Interviewer: The target is the KTSC domain-containing protein from Kelleziovirus: MQQAETTRFQRVDGTFGETVEYSTKTGNILAYVDYSKDGASASCTVFTPWKGTSRYYGPRPAAKAEGIVKRHLTTENYSTGEGE

The starting binder is a nanobody, numbered sequentially along its chain: QVQLVESGGGLVQAGGSLRLSCAASGRTSGILHMGWFRQAQGKEREFVATIRWSDGRPYYTNSVKGRFTISRDDATNTVYLQMNSLKPEDTAIYYCAALVRDYDDDGYSYGYNLYWGQGTQVTVSS

Computed backbone of the complex, before any changes:
Amino acid sequence: MQQAETTRFQRVDGTFGETVEYSTKTGNILAYVDYSKDGASASCTVFTPWKGTSRYYGPRPAAKAEGIVKRHLTTENYSTGEGE
Amino acid sequence: QVQLVESGGGLVQAGGSLRLSCAASGRTSGILHMGWFRQAQGKEREFVATIRWSDGRPYYTNSVKGRFTISRDDATNTVYLQMNSLKPEDTAIYYCAALVRDYDDDGYSYGYNLYWGQGTQVTVSS
Repeated sequence: MQQAETTRFQRVDGTFGETVEYSTKTGNILAYVDYSKDGASASCTVFTPWKGTSRYYGPRPAAKAEGIVKRHLTTENYSTGEGE
Repeated sequence: QVQLVESGGGLVQAGGSLRLSCAASGRTSGILHMGWFRQAQGKEREFVATIRWSDGRPYYTNSVKGRFTISRDDATNTVYLQMNSLKPEDTAIYYCAALVRDYDDDGYSYGYNLYWGQGTQVTVSS
């Protein structure tokens, strides 16, 4: 299983608290999770960059959004032959 | 919406060099990453290199490390790919890509969009 890196950054746009970016070690971006200010809910966007596609999942309990991303990372992370 | 315009492709002998450019225009304030993918005949598009726009940190796929250098001019929203020591296996259509967080007109609804250029052919002869 390809190991994903995470980057957390604080947003100040007034609608969200924090965003977590998921990528491969080589920098290919696979997902974002966008948390509410209290962290209880999140939305997420997942990418299949080798196909040029993305999919958005609207706000839901944070654990559910995290689960969607985890399944995406498990399913897609080695299908392109991208290295570590 | 973002538009990407590539240039710099061409035919070169093995061992040679090319420099690709890609300029972004339109709603560019939300750019998070810009970079390059390539697609060889009969193969899937593959990641080559990207630069994180917030800090300019570059990332490379393993097969190009040490030979290709990605750089940017953030004042003009332009990304460059310097390709040195080119090999026949580098032959591909090279696509500029931008990952952008786009806000709607209401100023707070948003999405993440992946934008692509038209592609530029790089051919490396043996």

All structures and effects on binding here are computational predictions, not measurements.

Would the binder variant Y59L+R101N be expected to bind less well than the starting design?

Designer: Yes, less well, with no reliable pose predicted. Y59 in CDR2 rests against target T26 and G27, while R101 in CDR3 touches target R11 despite their like charges. Asparagine removes that repulsion, but both replacements are smaller, so lost packing may outweigh the relief.

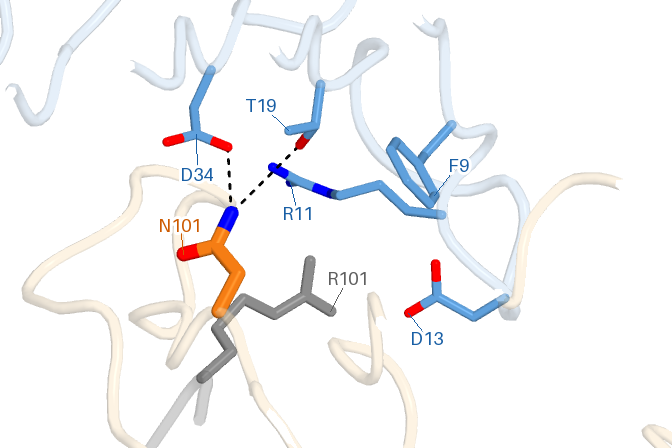
R101N near target F9, R11 and D13, with the old side chain gray, the new one orange and target residues blue. Dashes in these pictures mark polar contacts in a single prediction; the description keeps to bonds found in a majority of the models.

Interviewer: With T50L+Y59T+R101M+Y110M, would the modelled complex be more or less stable?

Designer: Less stable, and the binder's placement is uncertain. T50 only grazes target G27, but Y110 packs against target F16 and hydrogen-bonds to D34. Methionine cannot replace its hydroxyl, though the changes at 59 and 101 could matter as well.

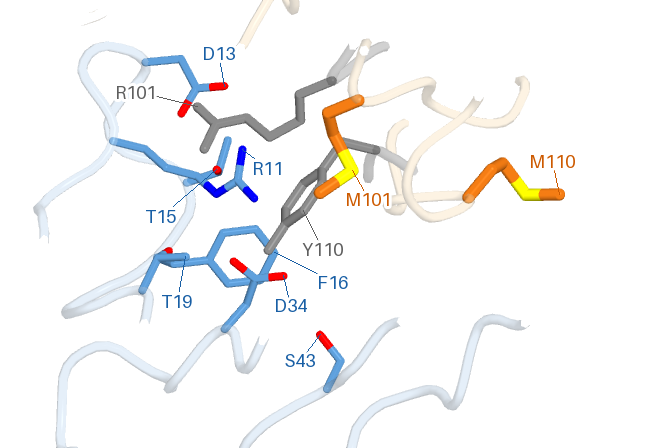
R101M and Y110M with target R11, F16 and D34.

Interviewer: Would H33L+Y110Q hurt the predicted grip?

Designer: Yes, it should weaken binding, and no dependable pose emerges. H33 in CDR1 hydrogen-bonds to target E21 and leans on I29. Leucine cannot make that bond, and glutamine lacks Y110's ring, so either loss could be responsible.

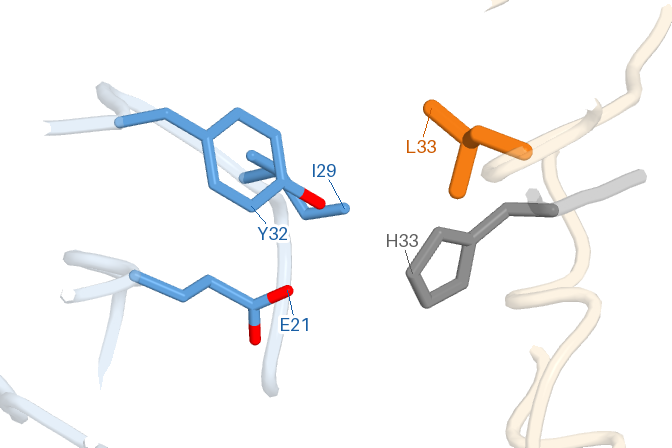
H33L with target E21, I29 and Y32.

Interviewer: Does T50R+Y103M+G111T+Y112F sacrifice predicted binding strength?

Designer: No, predicted strength improves, making this the current lead. R50 in CDR2 reaches further than threonine, hydrogen-bonding to the backbone of target G27 and packing against I29. In CDR3, T111 meets target Y56, where glycine had no lasting contact. F112 gives up the hydrogen bond to target D34 and the contact with F47, but keeps packing on Y32, D34 and T45 and adds T19. Neither residue at 103 engages the target steadily. The new contacts plausibly explain the gain, though no mutation is isolated.

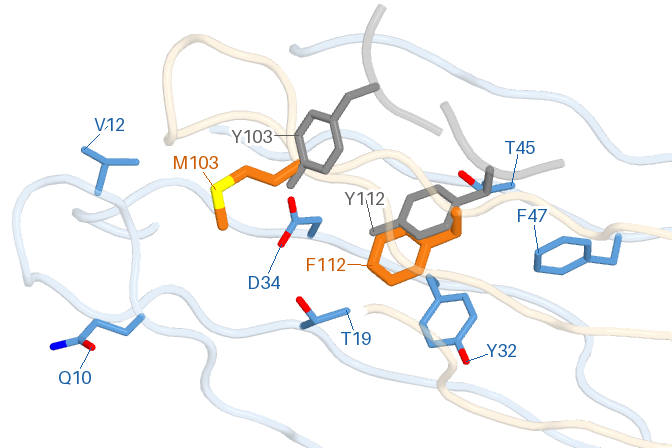
Y112F and Y103M with target V12, T19, Y32, D34 and T45.

Interviewer: Would R50L+R52G+M103R be expected to bind less well than the current lead?

Designer: Yes, far less well, without a trustworthy pose. Leucine cannot make R50's bond to the target backbone, and glycine removes R52's salt bridge with target E5. Stripping these polar anchors from CDR2 is a likely cause.

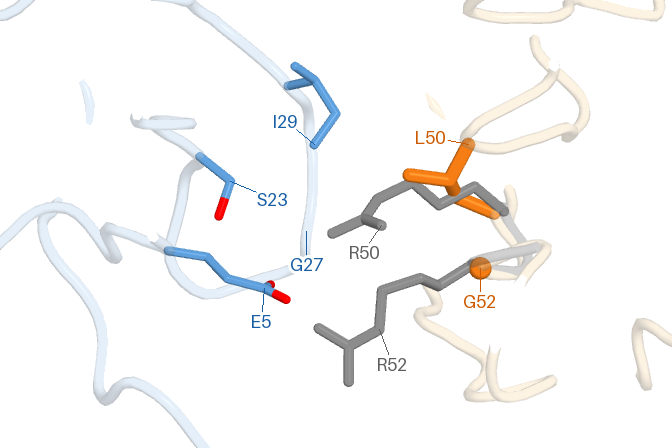
R50L and R52G overlaid on the earlier design's pose, with target E5, G27 and I29.

Interviewer: Would R50E+R101K+Y108N make the modelled complex more or less stable?

Designer: Much less stable, with the docking unresolved. Glutamate reverses the charge at 50 and cannot donate a hydrogen bond to the target backbone. The other mutations replace R101, which now lies against target F9, and Y108 in CDR3, which hydrogen-bonds to target D13 and, through backbone, R11. Any of them could contribute.

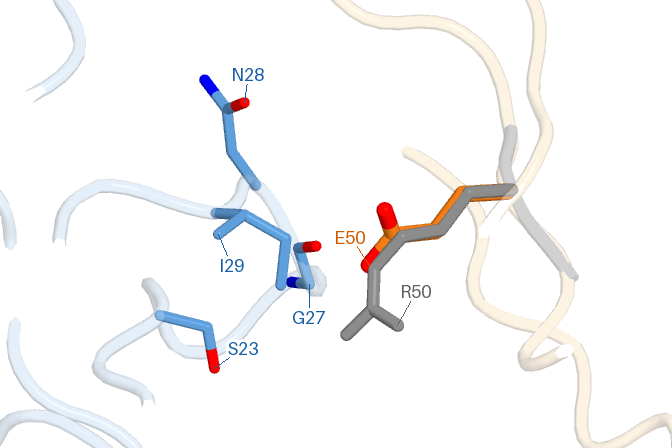
R50E overlaid on the earlier design's pose, with target G27, N28 and I29.

Interviewer: Would G30S+H33R+W53V+F112L hurt the predicted grip?

Designer: Yes, predicted binding weakens sharply, and the pose is unreliable. G30 and W53 have no lasting target contacts. Arginine may be too long for H33's place by target E21 and I29, and leucine may fit F112's site differently, but the cause remains open.

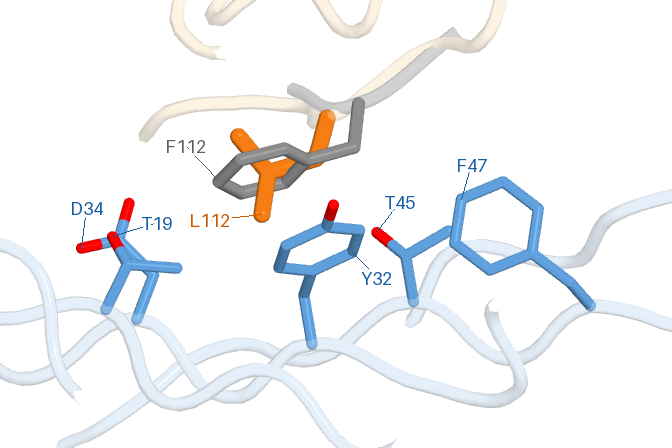
F112L with target T19, Y32, D34 and T45.

Interviewer: Does R101K+Y108A sacrifice predicted binding strength?

Designer: Yes, a great deal, and no convincing pose remains. Alanine removes Y108's ring and hydroxyl beside target D13. Lysine keeps the charge at 101 but lacks arginine's flat end, which can suit a ring like target F9. Both variants carrying R101K also change Y108, so the effects cannot be separated.

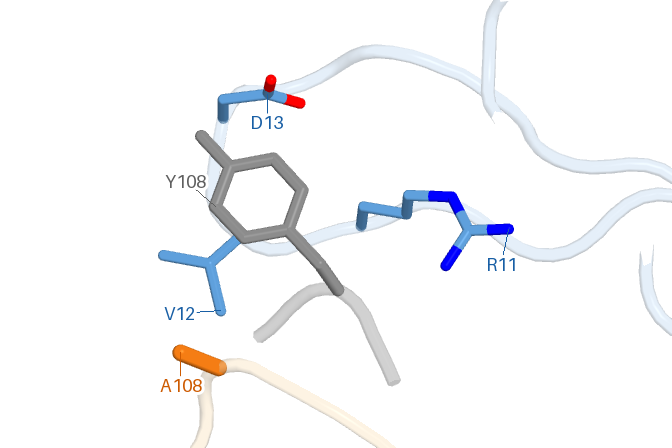
Y108A overlaid on the earlier design's pose, with target R11, V12 and D13.

Interviewer: Would R50T+R101Y be expected to bind less well than the current lead?

Designer: Yes, far less well, with no settled placement. The starting threonine returns to 50, where it hardly reached target G27, so arginine's contacts there are probably lost. A rigid tyrosine at 101 may also fit poorly beside target F9.

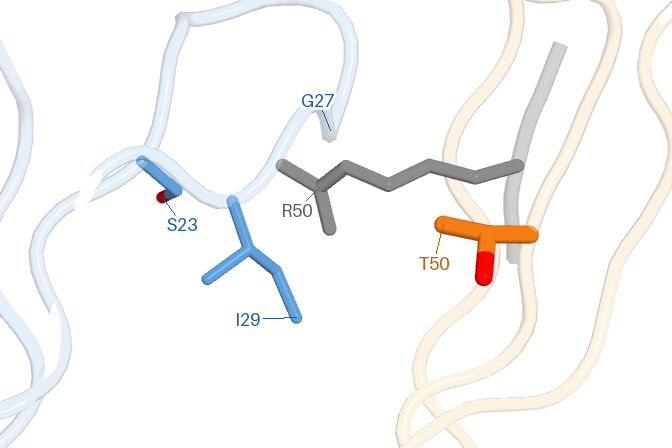
R50T with target S23, G27 and I29.

Interviewer: With R50E+L114N, would the modelled complex be more or less stable?

Designer: Far less stable, and its arrangement is uncertain. Besides reversing R50's charge, this replaces L114 in CDR3, which packs against target F47. Small, polar asparagine is probably a poorer partner for that ring.

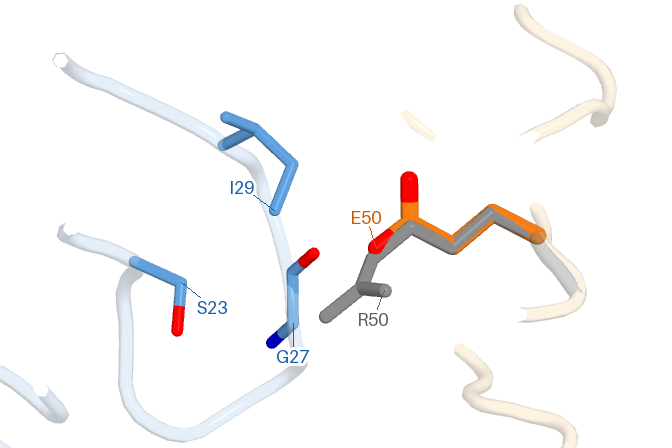
R50E overlaid on the earlier design's pose, with target S23, G27 and I29.

Interviewer: Would L32A+R50T+D102Y+N113P hurt the predicted grip?

Designer: Yes, binding should weaken greatly, and the model finds no firm pose. Alanine trims binder L32 where it meets target Y32, and threonine again shortens position 50. D102 and N113 make no steady target contacts, although proline could reshape CDR3.

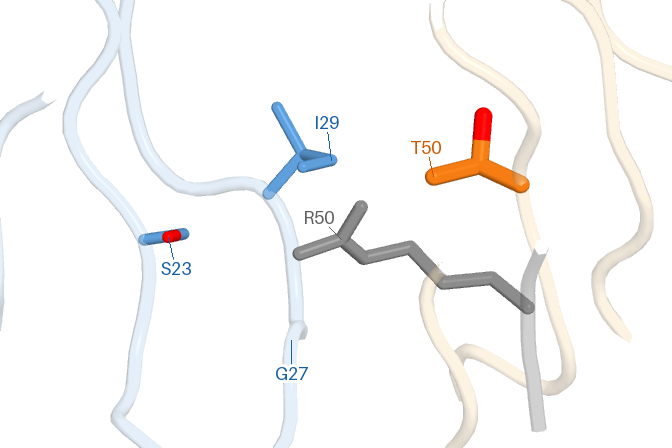
R50T with target S23, G27 and I29.

Interviewer: Does L32A+R57K sacrifice predicted binding strength?

Designer: Yes, heavily, again without a reliable pose. R57K is a conservative change at a position with no lasting target contact. Suspicion therefore falls on the lost packing between binder L32 and target Y32, though L32A is not tested alone.

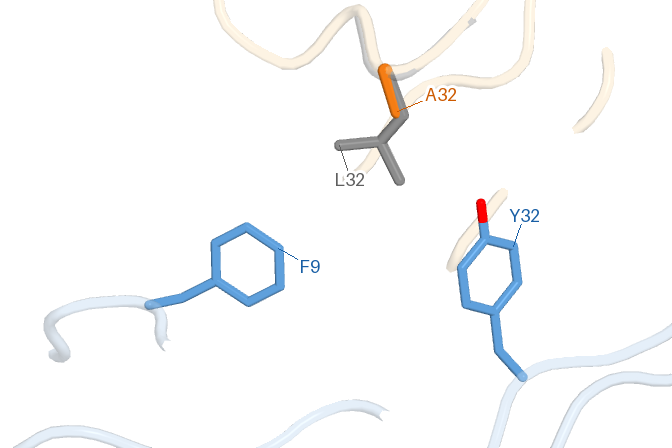
L32A overlaid on the earlier design's pose, with target F9 and Y32.

Interviewer: Would Y59V+Y108R+F112E be expected to bind less well than the current lead?

Designer: Yes, far less well, and the placement is doubtful. F112 packs against target T19, Y32, D34 and T45, so glutamate could bury a negative charge beside D34's own. Arginine at 108 could be repelled by target R11, and valine offers less surface to target G27.

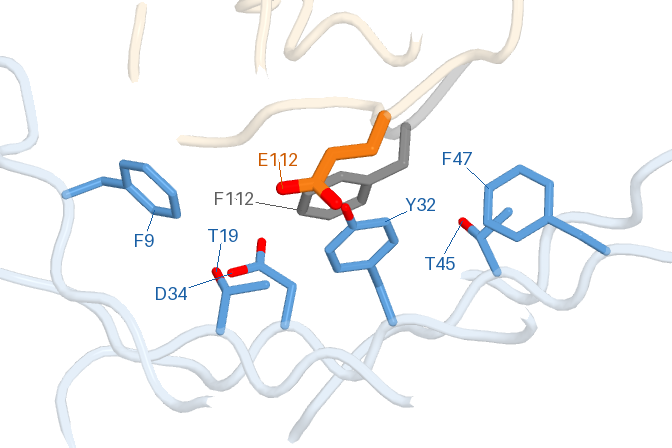
F112E overlaid on the earlier design's pose, with target T19, Y32, D34 and T45.

Interviewer: Would L99W+R101V+F112I make the modelled complex more or less stable?

Designer: More stable, so this becomes the current lead. W99 in CDR3 keeps leucine's contacts with target I29 and F47, though not Y32. I112 touches target R11 and Y32, giving up T19, D34 and T45, while V101 leaves target F9 and just brushes R11. Binder H33 gains a hydrogen bond to target Y32, and a backbone bond to target R11 shifts from binder Y108 to Y110. The larger tryptophan and smaller isoleucine may fit well together, but the contacts alone don't explain the gain.

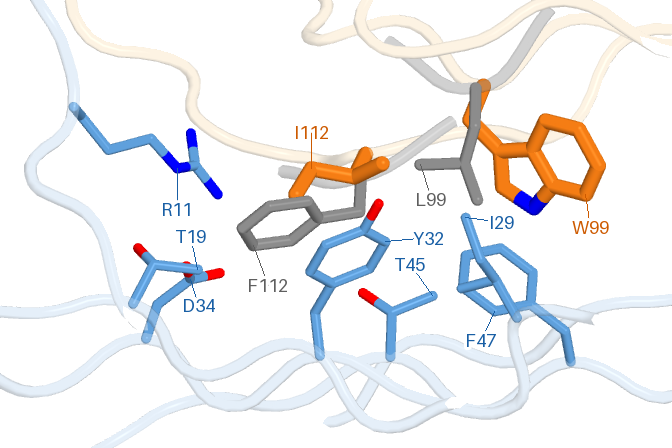
F112I and L99W with target R11, I29, Y32 and F47.

Interviewer: Would V101R+M103Y hurt the predicted grip?

Designer: No, it should improve it greatly, and this is now the current lead. Both mutations restore starting residues. R101 again packs against target F9, and Y103, which had no steady contact originally, now lies against target R11 and V12. Binder R50 and R52 gain salt bridges with target E21 and E5, and binder G107 pairs with the backbone of target V12. Binder Y110 loses its contacts with target R11, D13 and F16. The same residues behave differently in new surroundings, perhaps because the earlier mutations let CDR3 settle differently.

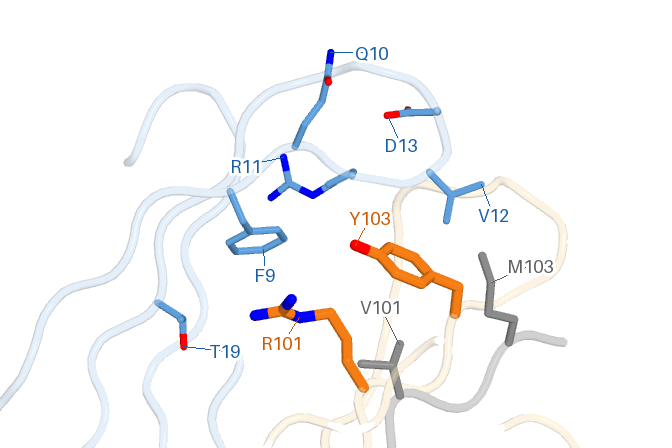
M103Y and V101R with target F9, R11 and V12.

Interviewer: Does Y59G+Y103T+T111S+I112M sacrifice predicted binding strength?

Designer: Yes, by a wide margin. T103 loses target R11 and V12, S111 loses target Y56, and G59 merely skims target T26 instead of packing on G27. Binder R50 also loses its salt bridge with target E21. M112 keeps target Y32 and adds T45, and some hydrogen bonds appear elsewhere, but these apparently cannot offset the smaller side chains.

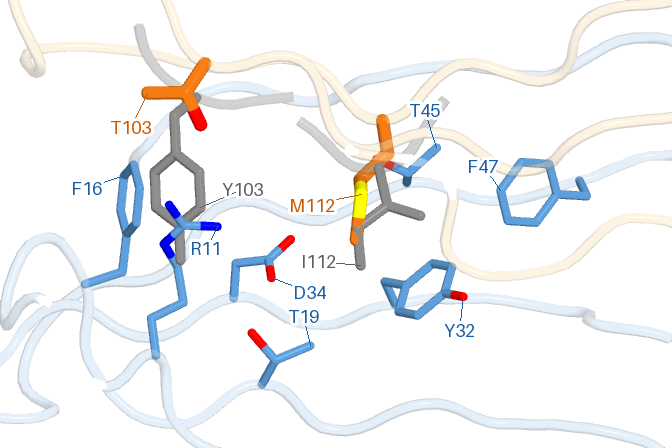
I112M and Y103T with target R11, Y32 and T45.

Interviewer: Would H33V+D106H be expected to bind less well than the current lead?

Designer: Yes, far less well. V33 still packs against target I29 but cannot make histidine's hydrogen bonds to E21 and Y32. Position 106 only trades a faint contact with target D13 for one with V12, though binder Y103 also comes away from target R11 and V12. These losses seem to outweigh gains such as a salt bridge from binder R57 to target E5.

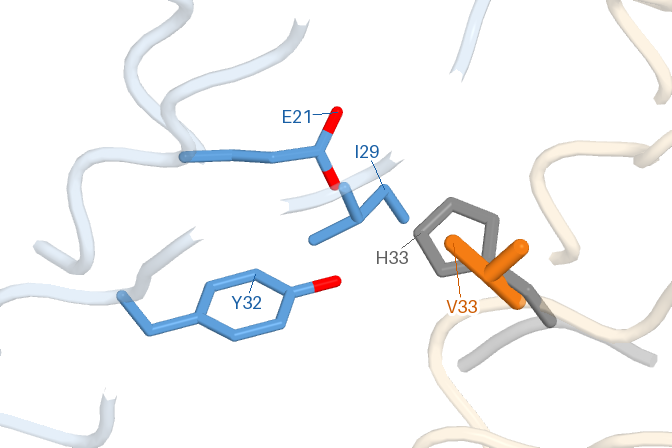
H33V with target E21, I29 and Y32.

Interviewer: With Y59P+W99L+R101L+I112K, would the modelled complex be more or less stable?

Designer: Much less stable, with no credible pose. Lysine puts a charge where I112 packs against target Y32, and proline may distort the backbone at 59. The leucines replace W99 against target I29 and F47, and R101 against target F9. Leucine served at 99 in earlier leads, so blame is hard to assign.

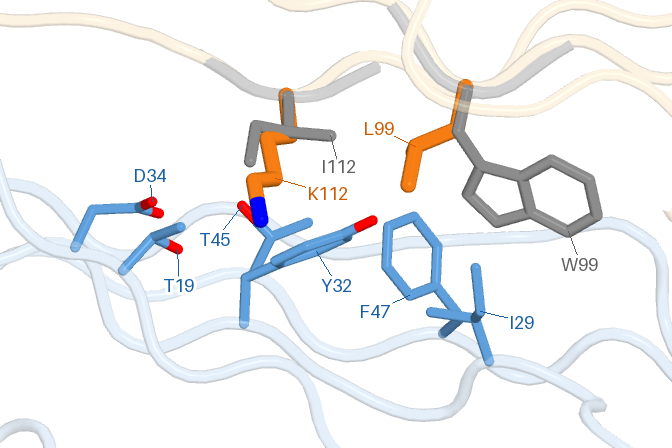
I112K and W99L overlaid on the earlier design's pose, with target I29, Y32 and F47.

Interviewer: Which design comes out best, and what does this target want?

Designer: The best carries T50R+L99W+G111T+Y112I relative to the start. It has a confidently modelled interface and is predicted to bind far better: QVQLVESGGGLVQAGGSLRLSCAASGRTSGILHMGWFRQAQGKEREFVARIRWSDGRPYYTNSVKGRFTISRDDATNTVYLQMNSLKPEDTAIYYCAAWVRDYDDDGYSYTINLYWGQGTQVTVSS

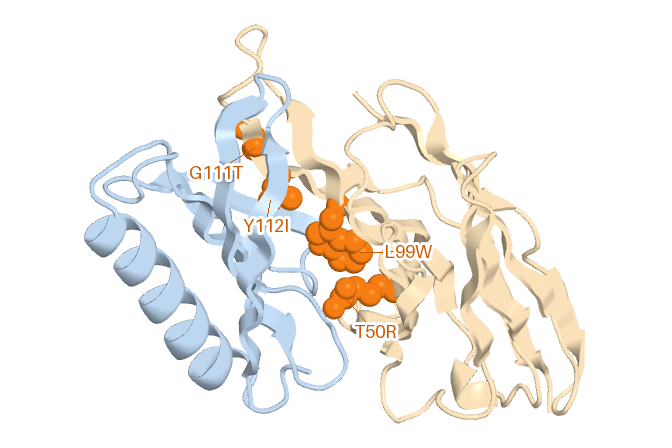
The final complex, with the target pale blue, the binder pale orange and side chains that differ from the start as orange spheres.

The predictions favor hydrophobic packing across the target's strands and adjoining loops: binder L32 and I112 on target Y32, binder W99 on target I29 and F47, and binder L114 on target F47. Binder T111 adds target Y56, while framework residues F37, E44, R45, F47 and W116 cover the target around N28 and P49 to G52.

They also favor polar partners for the target's acidic residues: histidine at 33 and arginine at 50 for E21, arginine at 52 for E5, and tyrosine at 110 for D34. In CDR3, arginine at 101 suits target F9, and tyrosines at 103 and 108 suit the stretch from target R11 to D13, where binder G107 makes backbone bonds.

The predictions argue against a charge at 112, an acidic or shorter residue at 50, replacing histidine at 33, and shrinking the side chains at 32, 59, 108 or 114. Every variant combines mutations, so these preferences are inferences, and they can depend on the neighboring residues.